# Mutating an antibody Fv against a DjlA domain protein

The target is a co-chaperone DjlA N-terminal domain-containing protein from Fulvivirga.

Target sequence: MGLLDIFSSGSEERKSHIKNLISVAMADGHLAEEEWALLTRVAQRLRMSSEEIQNIKNNPADIQFVVPKKYKEKIQQVNDLVALMMVDGDIDQSELELCKKIALKLDLLPRVVNDLVNKAYYRFNDN

Starting Fv, numbered sequentially along each chain: VH: EVQLVQSGAEVKKPGSSVKVSCKASGGSFSSSYFSWVRQAPGQGLEWMGGINVYYDIPNYAQKFQGRVTITADESTSTAYMELSSLRSEDTAVYYCARIFGIPSEPFSLNISWGQGTLVTVSS VL: NFMLTQPHSVSESPGKTVTISCTRSSGSIGGYNVYWYQQRPGSAPTTVIYRSTERPSGVPDRFSGSIDSSSNSASLTISGLKTEDEADYYCQSRDASTGAKVFGGGTKLTVL

The two are predicted to dock like this:
């Protein structure tokens, strides 16, 4: 096992997450401007460029699905998916179903998606 | 009780700007999406744009791109729509609409509409 | 971009059922949520259907929404028509490529 294998495994996790986000956003074959804006913010947090996102969008077959080892990292990935689904204030049913399938692949119950959606709707910071 | 109260009617000259406010009460302001819709006299509804308050991410109808700016101020629970370079065809009633969740009903939405703001553009 | 086409007007007698269609010119109607709005004369719109088939709290169950994939259309059905249902009705859906919300031209419902 070389040093590049360790580094690549971290990189592959970030690429897997971005591919999942794109898949949810493009459930109908298109990526809207507000979805792109949110993807860009997630990519910045992951230290990934817009060029890298575009490459993943254009070449999704090159990207392997990677399950994070830590529970909190699995939750963060689903949290980003939920944010993407809700960016225009409503949930598309096809996006929700795909998000739940991704959660299952991350070893999470689909109801975790429901819980995170409810949390996003009920954030209170009004006086 | 969830309410949206918009600013009062305005009369504007061509080439000027208008900024309409939409003050929300009830529910979580930050968890809301605000949509702006206008209706010219005798015409149908036309979507102008909206904003996700939590992420501060606006989106705009292509027709209004470059002339409209939509913002939200969490400290005052108020959404704004500013339309610049006004023309006579911008005479319309401007509505805000708020999409937000219902705490007792998971996945259920509430959609509230403001009372409308008449903007008249005349020379 | 796409269009949502509604009939200009429909009419029906009290107690009867009316259906207002909303036909999408391109892209699948079933791929996106459809909203229905009621606007009485001189009033702001109110939402009577969201997510194609769901009613907000307070909307009577005689209002229902549906999708027909074969005609690429959504429908608003109002049963047990009342004179208070006389209004303009608008459908709205989403343009996936831009995120834009697109309204139909509106339908005037007359209850005779």
């Amino acid at each position: 096992m070389g040093l590049l294998d360790i580094f690549s495994s971290g990189s592959e996790e970030r690429k897997s997450h971005i591919k999942n986000l794109i898949s949810v956003a493009m459930a109908d074959g298109h990526l809207a401007e507000e979805e792109w804006a949110l993807l860009t913010r997630v990519a910045q947090r992951l230290r990934m460029s817009s060029e890298e996102i575009q490459n993943i969008k254009n070449n999704p077959a090159d990207i392997q699905f990677v399950v994070p080892k830590k529970y909190k990292e699995k939750i963060q990935q689903v949290n980003d998916l939920v944010a993407l689904m809700m960016v225009d204030g409503d949930i598309d049913q096809s996006e929700l179903e795909l998000c739940k399938k991704i959660a299952l692949k991350l070893d999470l119950l689909p109801r975790v998606v429901n819980d995170l959606v409810n949390k996003a709707y009920y954030r209170f910071n009004d006086n | 009780e969830v309410q949206l109260v918009q600013s009062g009617a305005e009369v504007k000259k061509p080439g000027s700007s208008v900024k309409v406010s939409c003050k929300a009460s009830g529910g979580s302001f930050s968890s809301s999406y605000f949509s702006w819709v206008r209706q010219a006299p005798g015409q149908g509804l036309e979507w102008m744009g909206g904003i996700n308050v939590y992420y501060d991410i606006p989106n705009y109808a292509q027709k209004f791109q470059g002339r409209v700016t939509i913002t939200a101020d969490e400290s005052t629970s108020t959404a704004y729509m500013e339309l610049s370079s006004l023309r006579s065809e911008d005479t319309a009633v401007y509505y805000c609409a708020r999409i937000f969740g219902i705490p007792s009903e998971p996945f259920s939405l509430n959609i509230s509409w403001g009372q409308g703001t008449l903007v008249t553009v005349s020379s | 971009n796409f269009m949502l086409t509604q009939p200009h007007s429909v009419s029906e007698s009290p107690g009867k059922t009316v259906t207002i269609s909303c036909t999408r010119s391109s892209g699948s109607i079933g791929g996106y949520n459809v909203y229905w709005y009621q606007q009485r004369p001189g009033s702001a719109p109110t939402t009577v259907i969201y997510r194609s088939t769901e009613r907000p709290s307070g909307v009577p169950d005689r209002f229902s929404g549906s999708i027909d994939s074969s005609s690429n259309s959504a429908s608003l059905t109002i049963s047990g028509l009342k004179t208070e249902d006389e209004a303009d009705y608008y459908c709205q859906s989403r343009d996936a490529s831009t995120g834009a919300k697109v309204f139909g031209g509106g339908t005037k419902l007359t209850v005779l």

All structures are computed, and all outcomes come from comparing predicted interfaces, not from measurement.

## Round 1: Heavy-chain Y54R/I102D

With heavy-chain Y54R/I102D, the binder's predicted hold on the target tightens. Heavy-chain Y54 lies against target R123, and the arginine replacing it in CDR-H2 brings two positive charges close together, normally a liability. In CDR-H3, I102 hydrogen-bonds through its backbone to target Y122, whereas D102 only grazes that residue in this model. Heavy-chain I99 also gains contact with target G89.

These contacts do not readily explain the gain, and neither mutation can be credited alone. Both carry forward into the template, the best design so far, on which each new round builds.

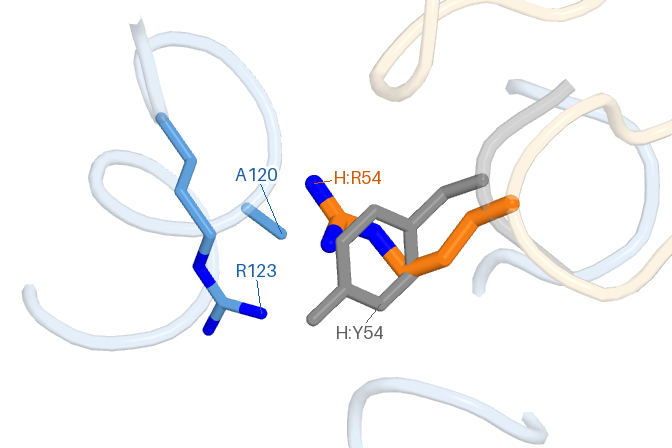
Heavy-chain Y54R beside target A120 and R123, with the old side chain gray, the new one orange and target residues blue. Here and below, any dashes link polar atoms that lie close in one sampled model; the text follows the consensus of the predictions, so the two can differ.

## Round 2: Heavy-chain P106E

The change is heavy-chain P106E, and the predicted effect is a tighter hold. The CDR-H3 proline scarcely reaches N118, on a target helix, while the glutamate hydrogen-bonds to it. A carboxylate can accept a hydrogen bond from an asparagine amide, which proline's side chain cannot, and this plausibly explains the gain. P106E joins the template.

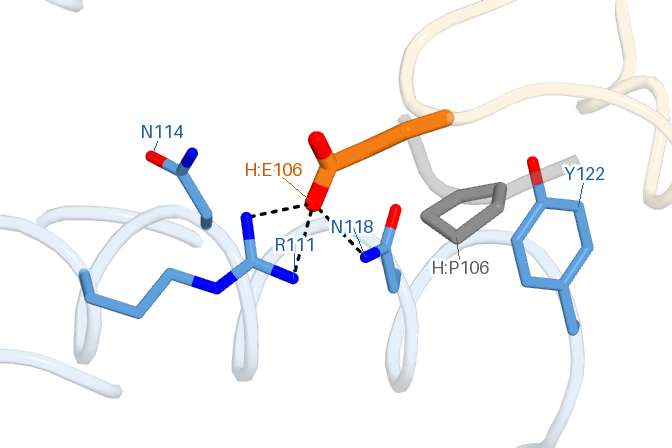
Heavy-chain P106E with target R111, N114, N118 and Y122.

## Round 3: Heavy-chain G101K/F107W

Heavy-chain G101K/F107W is evaluated for its effect on binding, and the computed call is strongly unfavorable. In CDR-H3, G101 only brushes target Y121 and Y122, and the lysine settles against Y121. The tryptophan meets the same target patch as the phenylalanine: I91, L96, N114 and V117.

The losses appear elsewhere. Hydrogen bonds from heavy-chain S31 to target A120 and from heavy-chain D102 to target Y122 disappear, as does the contact of light-chain Y32 with target D28. Added bulk may displace neighboring loops, though either mutation could be responsible. Neither is kept.

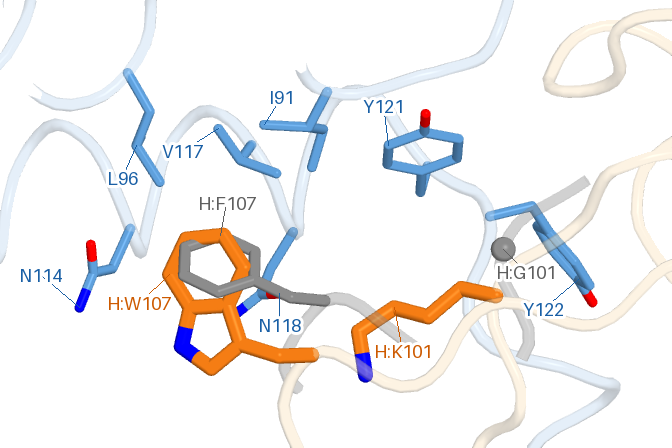
Heavy-chain G101K/F107W with target I91, L96, N114, V117, Y121 and Y122.

## Round 4: Heavy-chain N52S/G101S

In the heavy-chain N52S/G101S variant, predicted recognition of the target is much poorer. Heavy-chain S52 preserves the asparagine's packing against target V87 and its hydrogen bond to that backbone. Heavy-chain S101, unlike the glycine near target Y121 and Y122, bonds to the backbone of target G89 and I91 and rests against I91.

The binder also shifts. Heavy-chain S28 and R54 engage target Y121 and A120, respectively, while heavy-chain S31, N59 and I99 lose interactions with target A120, E34 and G89. New hydrogen bonds evidently need not compensate for a disturbed fit. The template stands.

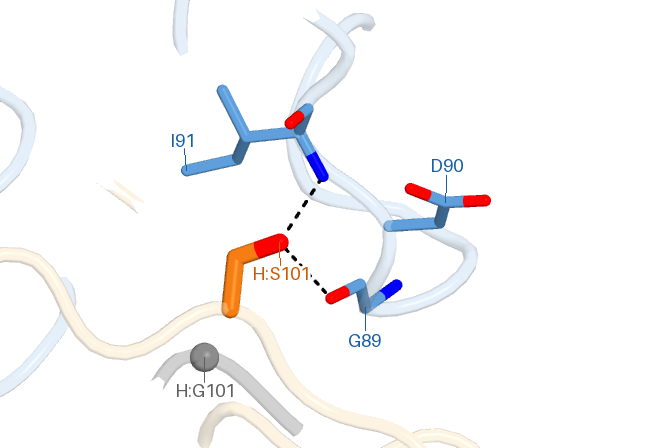
Heavy-chain G101S near target G89, D90 and I91, with the old binder laid onto the new pose.

## Round 5: Heavy-chain G101R

With heavy-chain G101R, the modelled hold loosens sharply. The arginine reaches much farther than glycine, lying against target N118 and Y121 and hydrogen-bonding to N118. Meanwhile, heavy-chain E106 loses its bond to target N118, and light-chain R51 loses its bond to target Y121.

Here the damage traces to a single mutation. Since the variants carrying lysine and even the small serine also fare badly, the loop may depend on glycine's minimal size or backbone freedom. The template keeps G101.

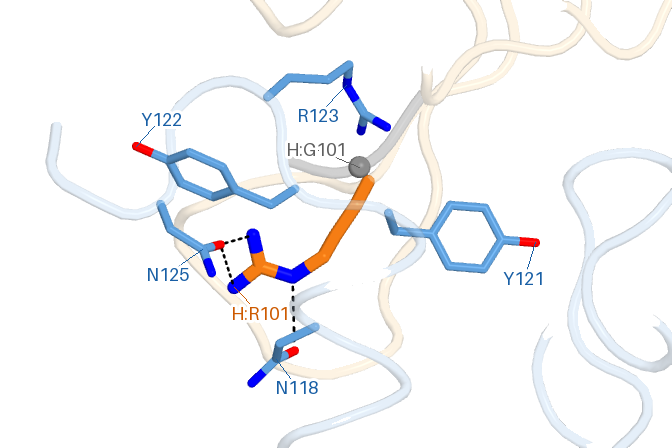
Heavy-chain G101R with target N118, Y121, Y122, R123 and N125.

## Round 6: Heavy-chain I99S/light-chain R94K

For heavy-chain I99S/light-chain R94K, the call on predicted binding is neutral. The serine gives up most of the isoleucine's contact with target G89. In CDR-L3, R94 forms salt bridges with target D28, E35 and D88, while lysine, with its more compact charged group, retains only the D88 bridge. A new hydrogen bond from heavy-chain E106 to target N114 may offset some of the loss. Neither mutation is adopted.

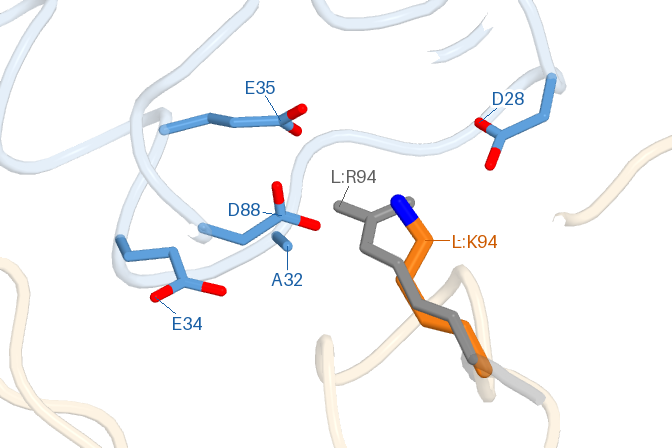
Light-chain R94K with target D28, A32, E34, E35 and D88.

## Round 7: Heavy-chain S28T/light-chain G31A

In the heavy-chain S28T/light-chain G31A variant, predicted recognition stays about the same. Heavy-chain S28 skims target Y122, and the threonine leans on target R123. Light-chain A31, like the glycine before it, hardly meets target D92. Heavy-chain E106 gains packing and a hydrogen bond with target N114. Each mutation adds just a methyl group at a lightly engaged position, apparently too little to matter, and the template is unchanged.

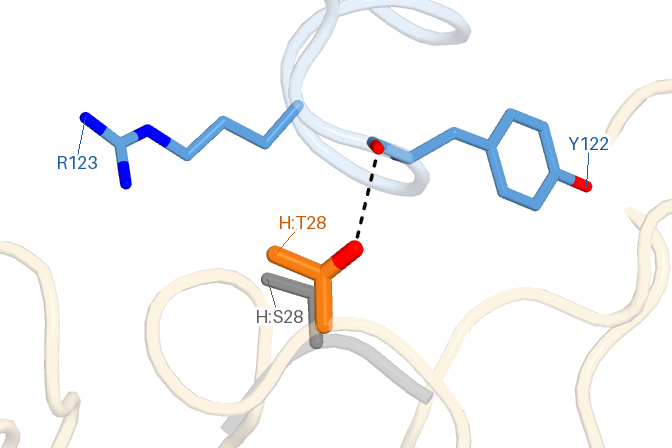
Heavy-chain S28T beside target Y122 and R123.

## Round 8: Light-chain G31R

The change is light-chain G31R, and the computed hold is neither tighter nor looser. Where glycine is barely in reach of target D92, arginine forms a salt bridge with it, hydrogen-bonds to target S94 and lies against target D28. The charge suits this acidic surface, but the cost of ordering a long side chain and stripping away its water may cancel the benefit. The glycine stays.

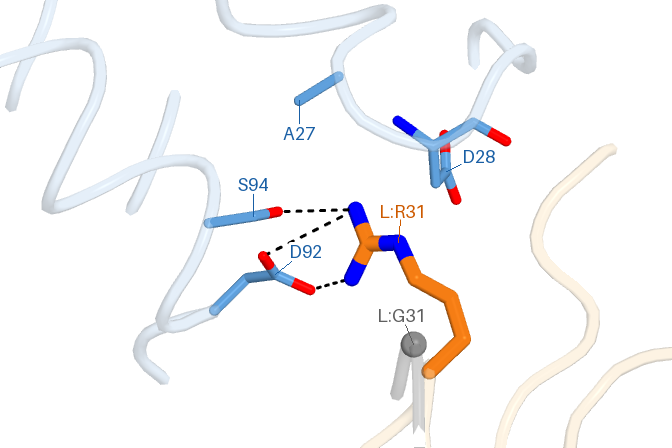
Light-chain G31R with target A27, D28, D92 and S94.

## Round 9: Heavy-chain F107L

Heavy-chain F107L is assessed for its effect on binding, and the prediction is neutral. Leucine keeps the phenylalanine's contacts with target I91, N114 and V117, loses target L96, and adds a backbone hydrogen bond to target N118. Elsewhere, heavy-chain E106 approaches the like-charged target D115, and light-chain A96 loses contact with target H30. This largely nonpolar patch seems to accept a hydrophobic side chain without an aromatic ring. The template retains F107.

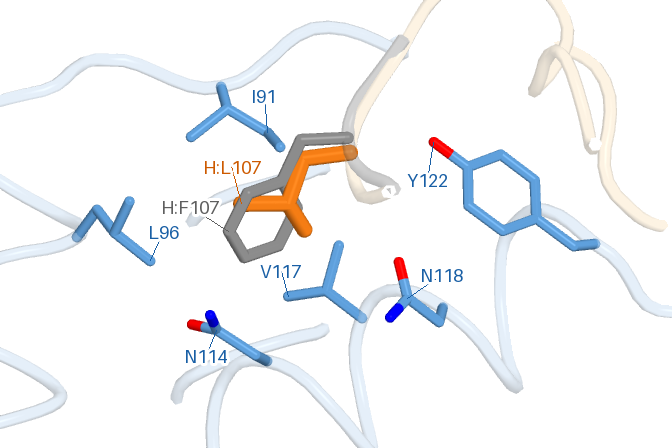
Heavy-chain F107L with target I91, L96, N114, V117 and N118.

## Round 10: Heavy-chain S31N/E106P

In the heavy-chain S31N/E106P variant, modelled recognition is poorer. Heavy-chain S31 bonds to the backbone of target A120 and touches target Y121, whereas asparagine merely rests against A120. Restoring the proline removes the glutamate's bond to target N118.

The backbones of heavy-chain G101 and F107 gain bonds to target Y121 and N118, but heavy-chain N59, heavy-chain D102 and light-chain R51 lose theirs to target E34, Y122 and Y121, respectively. Reversing round 2 probably contributes to the decline, while the share due to S31N is unknown. Both mutations are dropped.

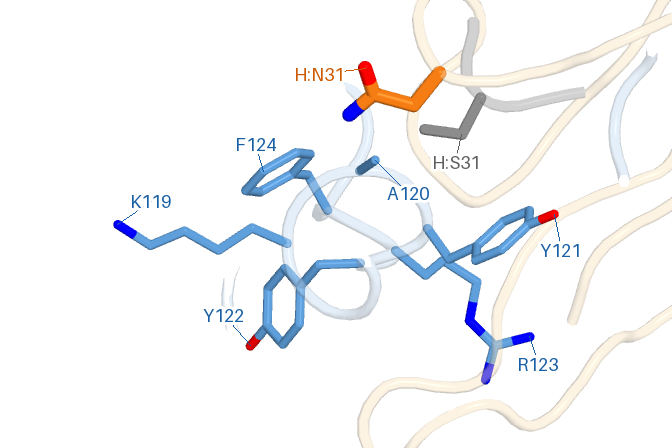
Heavy-chain S31N beside target residues K119 through F124.

## Round 11: Heavy-chain L109D

With heavy-chain L109D, the predicted hold becomes far looser. This CDR-H3 leucine sits against target D90 and Y121. The variant cannot be placed reliably on the target, so its contacts are uncertain. A reasonable inference is that aspartate removes a nonpolar surface from the tyrosine while pushing negative charge toward target D90. The leucine stays.

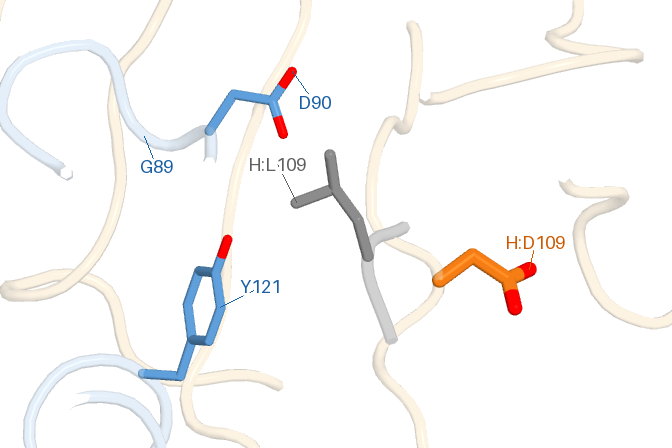
Heavy-chain L109D near target G89, D90 and Y121, with the variant laid onto the template's pose.

## Round 12: Heavy-chain E106H/light-chain G99W

The change is heavy-chain E106H/light-chain G99W, and the expected effect is a much looser hold. Histidine loses the glutamate's bond to target N118 and finds no stable partner. In CDR-L3, G99 lightly brushes target A32 and E34, while tryptophan presses against target A32, E35, V87 and D88.

Light-chain Y35 gains packing with target D90, but light-chain R51 loses its salt bridge to that residue and its bond to target Y121. Light-chain R94 also loses its bridge to target E35. The added packing may come at the expense of these polar interactions, though the two mutations' effects cannot be separated. Neither is kept.

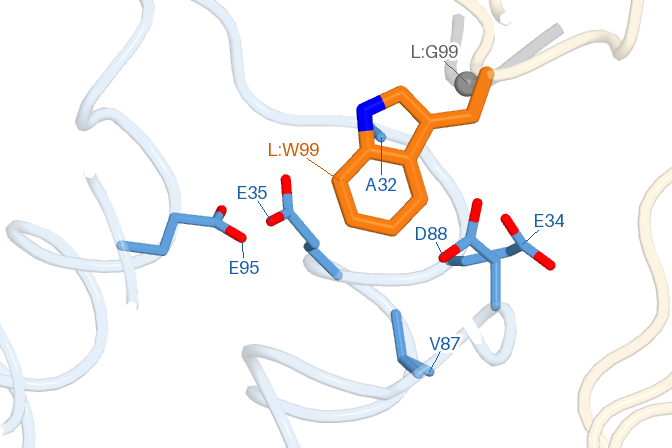
Light-chain G99W with target A32, E34, E35, V87 and D88.

## Round 13: Light-chain Y32F

For light-chain Y32F, the computed verdict on binding is neutral. Both CDR-L1 rings lie against target D28. The tyrosine hydrogen-bonds to that residue in the starting design but not in the current template, which may be why removing its hydroxyl matters little. The template keeps the tyrosine.

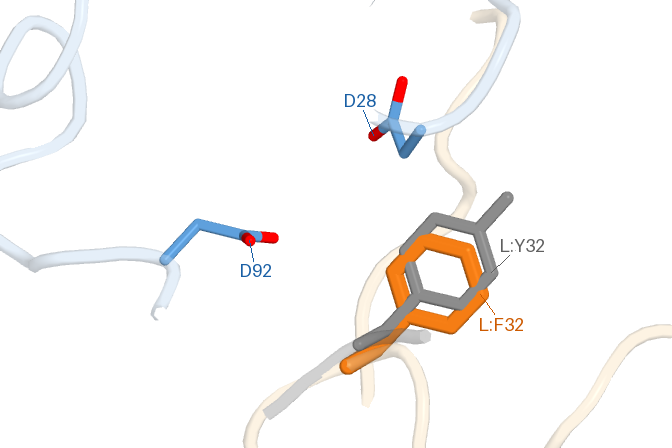
Light-chain Y32F with target D28 and D92.

## Round 14: Heavy-chain N59H

In the heavy-chain N59H variant, predicted recognition is intact but no better. Histidine reproduces the CDR-H2 asparagine's packing and hydrogen bond with target E34 and adds contact with neighboring E33. Both side chains can donate a hydrogen bond to a carboxylate, so they probably do the same job. The mutation is not carried forward.

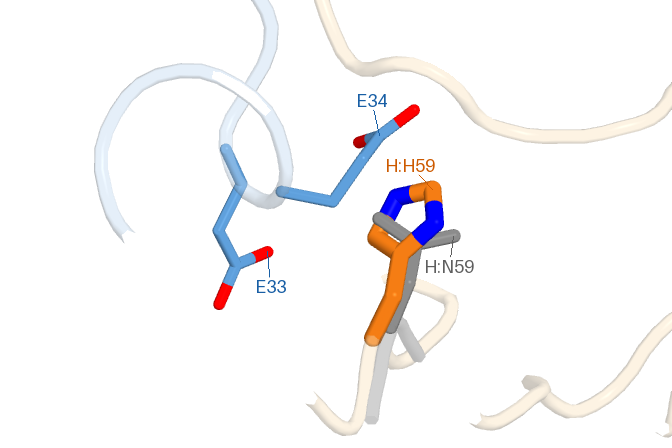
Heavy-chain N59H beside target E33 and E34.

## Round 15: Heavy-chain Y33W

With heavy-chain Y33W, the binder's predicted hold tightens. The CDR-H1 tyrosine rests on target D88. Tryptophan spreads across target M86, D88, G89 and Y121 and hydrogen-bonds to the backbone of M86 and V87. Its broad ring and indole NH appear well suited to a surface with accessible backbone carbonyls.

Light-chain N33 and Y35 gain packing against target D90, while heavy-chain S31, N52 and F107 give up packing with target Y121, V87 and I91, respectively. Y33W enters the template.

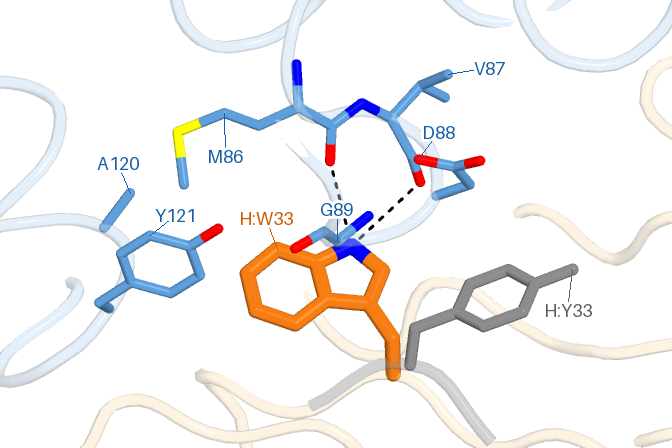
Heavy-chain Y33W with target M86, V87, D88, G89, A120 and Y121.

## The resulting design

The best design carries heavy-chain Y33W/Y54R/I102D/P106E and an unchanged light chain. Its predicted binding is far better than that of the starting Fv, and its interface is modelled with confidence.

Final sequence: VH: EVQLVQSGAEVKKPGSSVKVSCKASGGSFSSSWFSWVRQAPGQGLEWMGGINVRYDIPNYAQKFQGRVTITADESTSTAYMELSSLRSEDTAVYYCARIFGDPSEEFSLNISWGQGTLVTVSS VL: NFMLTQPHSVSESPGKTVTISCTRSSGSIGGYNVYWYQQRPGSAPTTVIYRSTERPSGVPDRFSGSIDSSSNSASLTISGLKTEDEADYYCQSRDASTGAKVFGGGTKLTVL

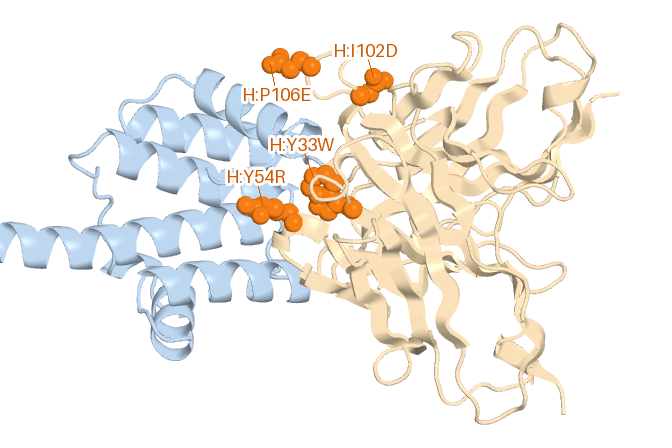
The whole final complex, with the target pale blue, the binder pale orange and the heavy-chain Y33W/Y54R/I102D/P106E side chains as orange spheres.

## What this target wants from a binder

The predictions favor a large aromatic hydrogen-bond donor at heavy-chain 33, facing target M86 through G89, and a glutamate at heavy-chain 106, facing target N118. Each helps as a single mutation, whereas heavy-chain R54 and D102 are supported only as a pair.

The favored models also keep hydrophobic side chains in CDR-H3: phenylalanine or leucine at heavy-chain 107 against target V117, and leucine at heavy-chain 109 against target Y121. Heavy-chain Y55 and I57 cover the helix around target L38, though neither is varied here.

Acidic target residues are met by positive charges and hydrogen-bond donors. Light-chain N33, Y35 and R51 surround target D90, and light-chain R94 and K101 pair with target D88, with R94 also reaching target D28 and E35. Asparagine or histidine at heavy-chain 59 serves target E34.

The predictions argue against replacing heavy-chain G101 or putting a negative charge at heavy-chain 109. They also caution against gaining contacts at the expense of established ones: every variant seen to lose the bond between light-chain R51 and target Y121 is predicted to bind less well.